A phenylalanine on one helix of the target, the Enterobacterales addiction module antidote protein of the HigA family, lay in a hydrophobic patch bordered by acidic side chains. A 66-residue minibinder was varied against this site. All structures and binding effects described here came from prediction rather than measurement.

Target sequence: MDTIKREPTTVGEMLTEEFLKPLDMSQEFFGQKLGMSRKVINQICTDKRRLTFDEAVNMAILLNTDPDFWINVQAAHDRWQARQEINKRIDNGVQPLFKAAHI

Starting binder: ESAYRVLRIRLEEVLKERPSLEEYKRRAMEIYREVEKEQGEDVDPDAFEDFLEFLYRLAEARRAAQ

Modelled complex:
């Protein structure tokens, strides 16, 4: 059986499980350092809010990751989601304007 | 468990051995391939490279503070 591609780690899961918890860092403290309210940090952590460019860059600075780390995490999930959405819409009758295999 | 949780745990075990950067990266890439296959989760290679380097820097910082 071929390996089934699973949903990648979200920004919220990454921040919560792989950064805040292991660093013993509360959402309140992280928000204070980021200049954002605890409510906004919680929305990010629960995937109710997408990162803006400024937020992603500031998070990379604070957490000492490469500048594009959070951008890449968000994009990886977006790419996965786009593949699910495209398949769903093709199954529901949306057709490409041309077939790549016959160009 | 997410692929990144498994990756972090295994990478932290490697870092306890205090490897050179070259050895750490070699081991990290082996772990990456194993975990991606085991979990069936797509792990972006650029994000993973940043993540493994972050863990290495964190481990160095913690040792320097002792």
């Amino acid at each position: 059986m071929d390996t089934i591609k699973r949903e990648p780690t979200t920004v919220g899961e990454m921040l919560t499980e792989e950064f805040l918890k292991p660093l013993d860092m509360s959402q309140e403290f992280f928000g204070q350092k980021l200049g954002m309210s605890r409510k906004v940090i919680n929305q990010i952590c629960t995937d109710k809010r997408r990162l803006t460019f400024d937020e992603a860059v500031n998070m990379a600075i604070l957490l000492n990751t490469d500048p594009d780390f959070w951008i890449n995490v968000q994009a990886a999930h977006d790419r996965w989601q786009a593949r699910q959405e495209i398949n769903k819409r093709i199954d529901n009758g949306v057709q490409p304007l041309f077939k790549a295999a016959h160009i | 468990e997410s692929a990144y949780r498994v990756l972090r745990i295994r990478l932290e075990e490697v870092l306890k051995e205090r490897p050179s950067l070259e050895e750490y990266k070699r081991r990290a890439m082996e772990i990456y391939r194993e975990v991606e296959k085991e979990q069936g989760e797509d792990v972006d290679p650029d994000a993973f490279e940043d993540f493994l380097e972050f863990l290495y820097r964190l481990a160095e910082a913690r040792r320097a503070a002792q």

Binder helix 3 initially lay across target F19, L23 and F69, helix 1 faced target E17 and E18, and the loop preceding helix 3 ran along target residues 5 to 9. Each design was compared with its parent, the best sequence up to that point.

## Design 1: R62F

R62F was predicted to weaken binding. Binder R62, on helix 3, had only grazed target P22 and L23, and the variant gave no reliable pose. Such marginal contacts did not explain the loss, and the change was dropped.

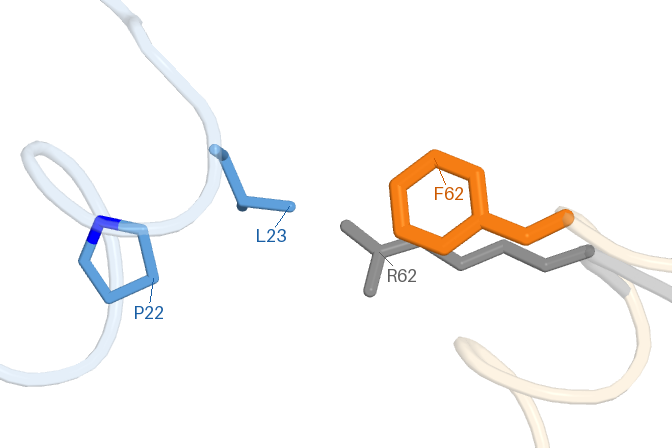
R62F beside target P22 and L23, with the old side chain gray, the new one orange and target residues blue. Dashes in these pictures mark polar contacts in a single prediction; the text counts only contacts that most of the models share.

## Design 2: Y4H and R62H

Together, Y4H and R62H were predicted to weaken binding. Binder Y4, on helix 1, had rested against target T9, M14 and E18, a surface that the smaller histidine might cover less well. With no dependable model of the complex, its effect could not be separated from that of R62H. Neither was kept.

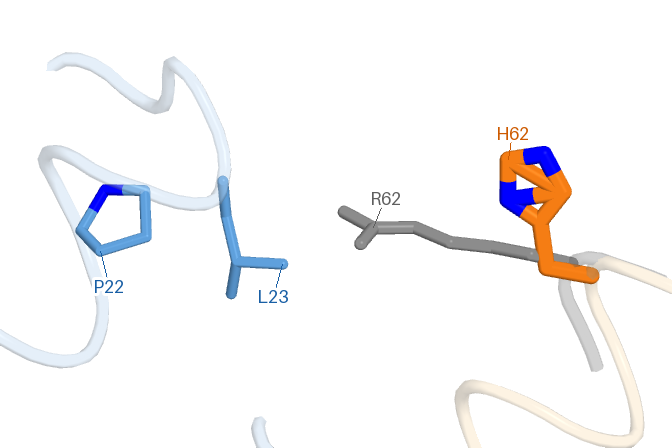
R62H near target P22 and L23, with the variant superimposed on the parent's pose.

## Design 3: D46F

D46F left predicted binding essentially unchanged. On binder helix 3, aspartate and phenylalanine alike only brushed target N72, so the ring apparently found little surface to bury. The parent was retained.

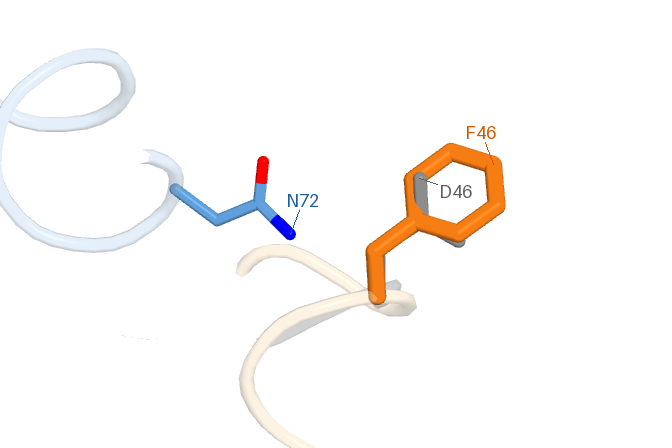
D46F beside target N72.

## Design 4: E41F

The loop change E41F was expected to weaken binding. Binder E41 had lain against target P8 and hydrogen-bonded to the backbone and side chain of T9. The variant could not be placed with confidence and was discarded. A rigid ring may have been too bulky for this position.

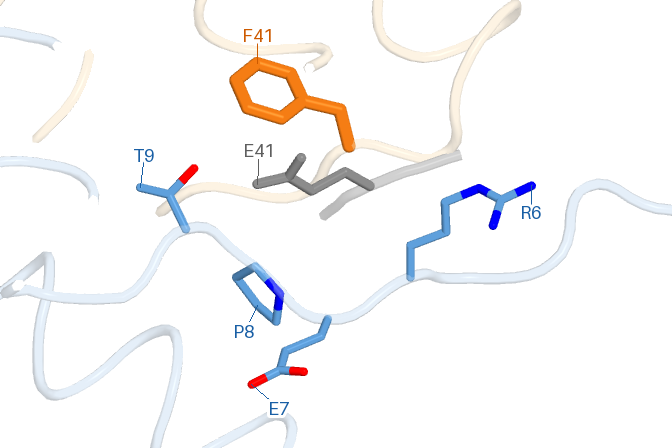
E41F among target R6, E7, P8 and T9, overlaid on the parent's pose.

## Design 5: R5K and F51L

Weaker binding was predicted for R5K with F51L, and both were set aside. Binder R5 had formed a salt bridge with target E17 and contacted E18, while F51, on helix 3, had packed against target E18, F19 and F69. No trustworthy pose emerged. Lysine preserved the charge and leucine the hydrophobicity, so lost reach or shape at either position may have mattered.

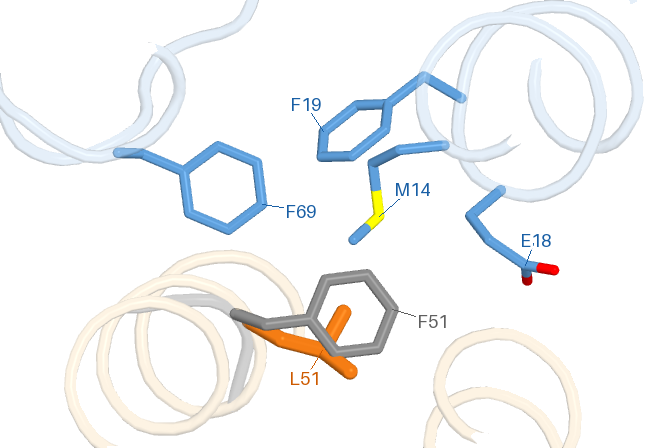
F51L with target M14, E18, F19 and F69, overlaid on the parent's pose.

## Design 6: E41Y

E41Y was predicted to weaken binding and was not kept. The binding mode was again uncertain. Tyrosine's hydroxyl could in principle have bonded to target T9, as the glutamate had, but the result matched that of phenylalanine and suggested that large rings fitted poorly here.

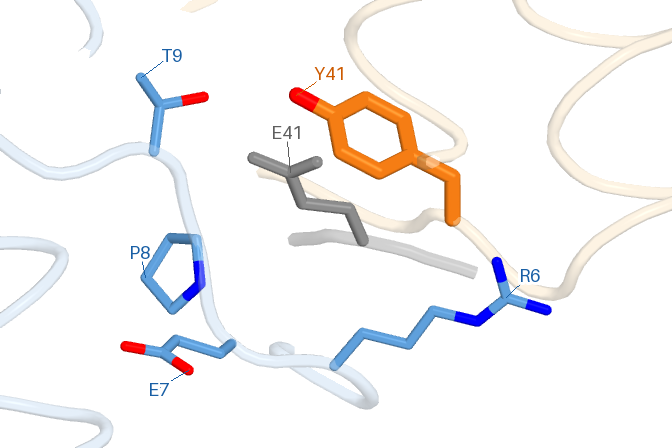
E41Y among target R6, E7, P8 and T9.

## Design 7: Q39K and D42S

Combining Q39K and D42S weakened predicted binding, so the parent stood. Binder Q39, on helix 2, had lightly touched target R6, and loop residue D42 had formed a salt bridge with target K5. The pair added a positive charge and removed a negative one beside this basic stretch. That was a plausible cause, although no credible pose was available to check it.

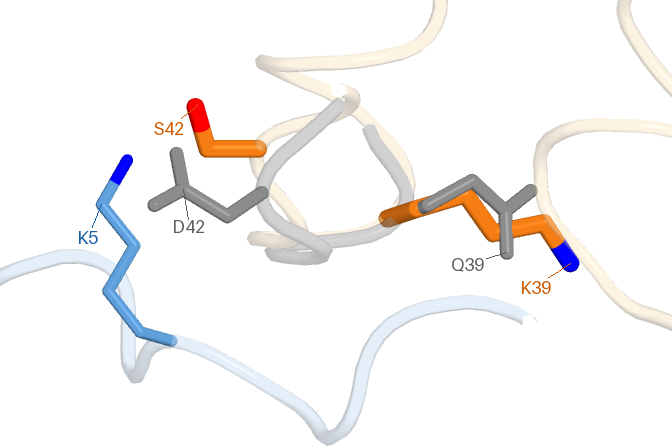
D42S and Q39K with target K5, overlaid on the parent's pose.

## Design 8: R5H and L58I

R5H with L58I was predicted to weaken binding. Histidine, shorter and mostly neutral, was unlikely to preserve the salt bridge to target E17, and isoleucine reshaped the helix 3 side chain that had leaned on target L23. The complex was not confidently modelled, and neither change could be singled out. The pair was dropped.

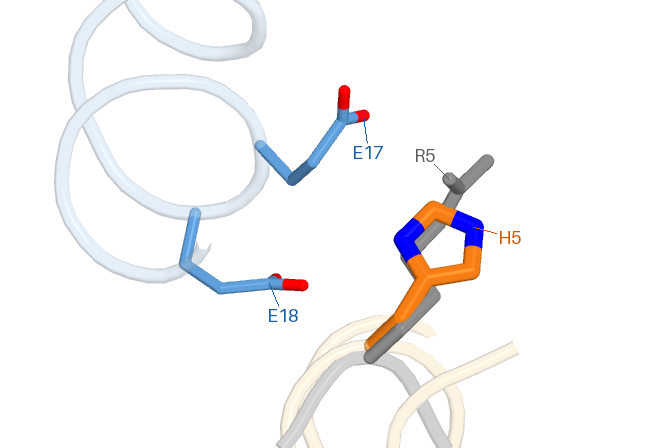
R5H beside target E17 and E18.

## Design 9: A47V

A47V was predicted to strengthen binding greatly. On binder helix 3, alanine had reached only target F69, whereas valine also packed against N72 and V73. Its two extra methyl groups probably filled a small, largely nonpolar gap. This design became the parent.

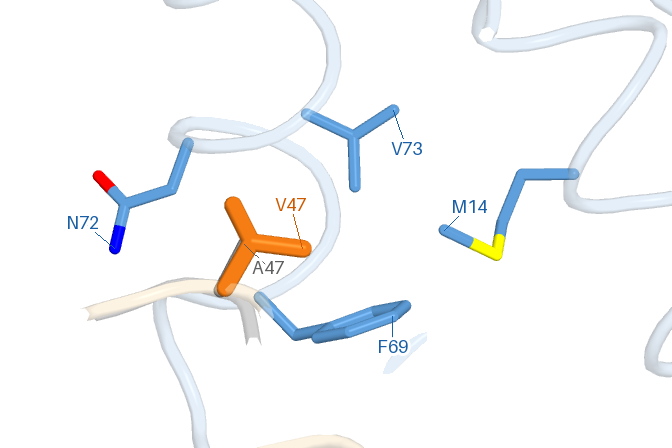
A47V with target M14, F69, N72 and V73.

## Design 10: F51M and E53Q

A large weakening of binding was predicted for F51M with E53Q, and neither was carried forward. Binder M51 kept the phenylalanine's contacts with target M14 and E18 but lost F19 and F69. Q53, also on helix 3, removed a like-charge approach to target D66 and made no lasting contact. The lost aromatic packing was the likelier cause, though it was not tested alone.

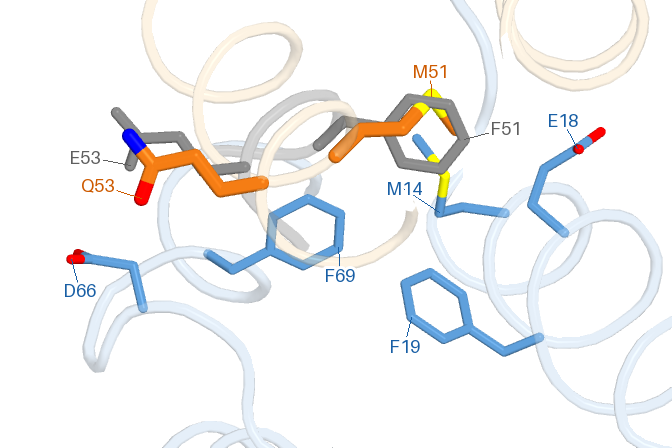
F51M and E53Q with target M14, E18, F19, D66 and F69.

## Design 11: Y4A

Y4A was computed to weaken binding. In this parent, binder Y4 had covered target T9 and M14, whereas alanine touched T9 and E18. New contacts elsewhere, including a salt bridge from binder D42 to target R6, apparently did not offset the loss of the ring against M14. Tyrosine was retained.

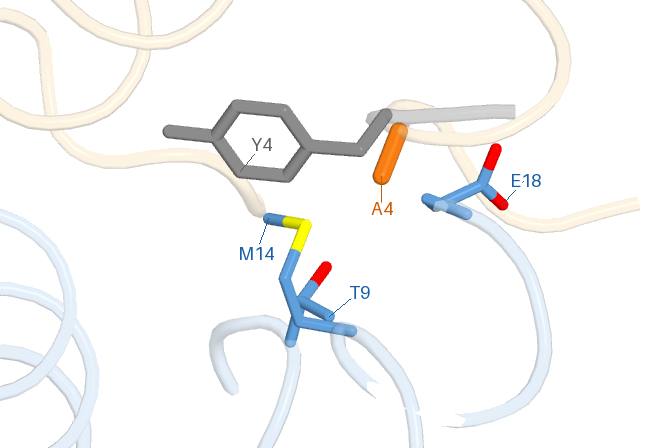
Y4A with target T9, M14 and E18.

## Design 12: F54W

F54W was predicted to strengthen binding and was adopted. Binder F54, on helix 3, had contacted only target F19. Tryptophan kept that contact, extended to L23 and T65, and hydrogen-bonded to the backbone of L63. The indole appeared to suit this spot by offering both a broader face and an NH donor.

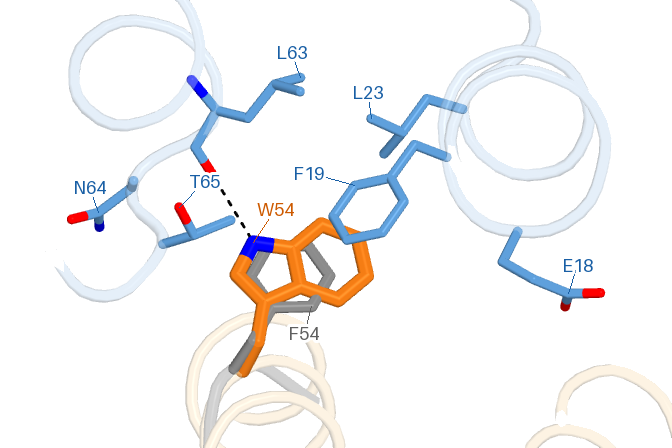
F54W with target E18, F19, L23, L63, N64 and T65.

## Design 13: R5H and G40N

Paired with G40N, R5H was predicted to strengthen binding. Binder H5 gave up arginine's salt bridges to target E17 and E18, but kept a backbone hydrogen bond to E18 and added another hydrogen bond and packing there. In the binder loop, G40 had only skimmed target I4 in this parent. N40 bonded to the I4 backbone, packed against K5 and paired backbone to backbone with R6, while binder D42 regained its salt bridge to target K5.

Both changes were carried forward. The better-anchored loop may have supplied the gain, but neither change was isolated.

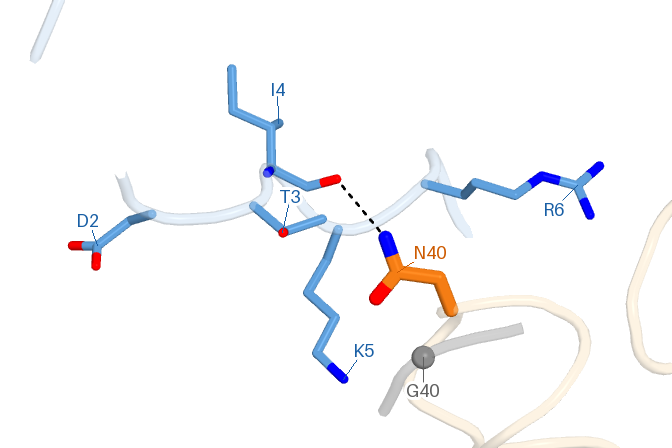
G40N with target D2, T3, I4, K5 and R6.

## Design 14: W54L

W54L was predicted to weaken binding sharply. Leucine held only target F19, losing L23, T65 and the hydrogen bond to L63. Binder F51 also lost contact with target F19, and binder L58 with target L23, suggesting that the indole helped to seat its neighbours. Tryptophan stayed.

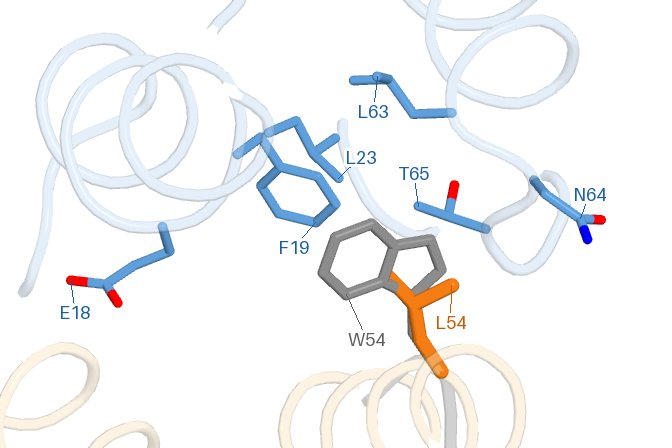
W54L with target E18, F19, L23, L63, N64 and T65.

## Design 15: S2G and F51D

Much weaker binding was predicted for S2G with F51D, which were both discarded. Binder S2, in the N-terminal loop, had only fleeting contacts, whereas F51 had lain against target M14, E18, F19 and F69. No reliable pose was found. Placing a carboxylate among hydrophobic side chains and beside target E18 was probably the main cost, although S2G may have contributed.

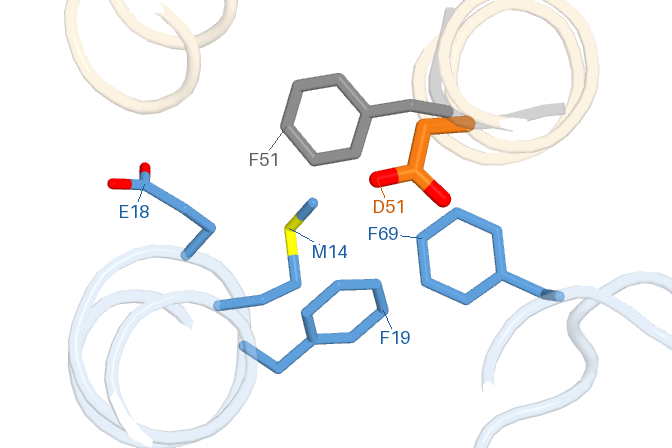
F51D with target M14, E18, F19 and F69, overlaid on the parent's pose.

## Design 16: E41V and D46K

E41V and D46K together were predicted to strengthen binding, and both were kept. Binder V41 packed against target R6 and P8, giving up the glutamate's contact with E7 and its hydrogen bond to the T9 backbone. Binder Y4 gained a backbone hydrogen bond to target T9, and K46 formed a salt bridge with target D66, where D46 had made no steady contact.

The credit could not be divided. The glutamate's hydrogen bond was nevertheless dispensable here, consistent with bulk having disfavored the aromatic replacements.

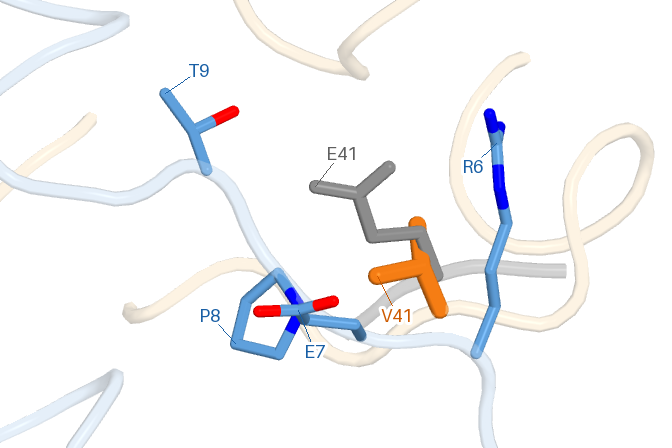
E41V among target R6, E7, P8 and T9.

## Resulting binder

Design 16 was the best overall, carrying R5H, G40N, E41V, D46K, A47V and F54W. Its interface was modelled with confidence, and it was predicted to bind far more strongly than the starting binder.

Final sequence: ESAYHVLRIRLEEVLKERPSLEEYKRRAMEIYREVEKEQNVDVDPKVFEDFLEWLYRLAEARRAAQ

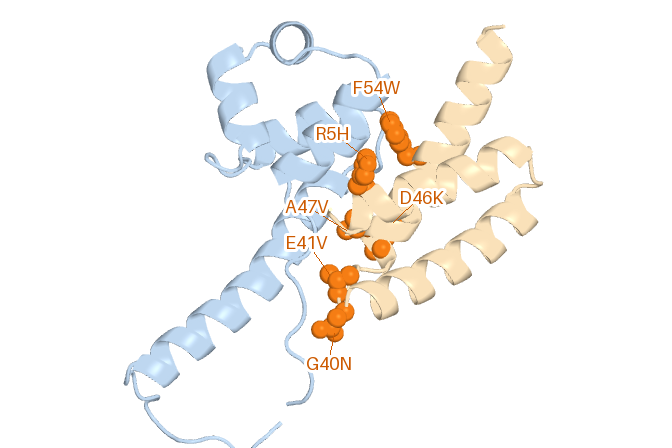
The final complex, with the target pale blue, the binder pale orange and side chains that differ from the start as orange spheres.

## Preferences of the target

The predictions favored a close hydrophobic fit along binder helix 3. This meant a compact branched side chain at 47 against target F69 and V73, phenylalanine at 51 between target F19 and F69, and tryptophan at 54 spanning target F19 and L23 while bonding to the L63 backbone. On helix 1, they favored tyrosine at 4 over target M14.

Evidence at the polar edges came largely from paired changes. The preferred binder had hydrogen-bonding residues at 5, facing target E18, and at 40, along the target's N-terminal backbone. It also had a small nonpolar side chain at 41, an acid at 42 for target K5, and a base at 46 for target D66.

The predictions argued against large rings at binder position 41, smaller side chains at 4 or 54, and replacing R62 with phenylalanine. Every design that gave up binder F51 was also predicted to bind more weakly, although each carried a second change.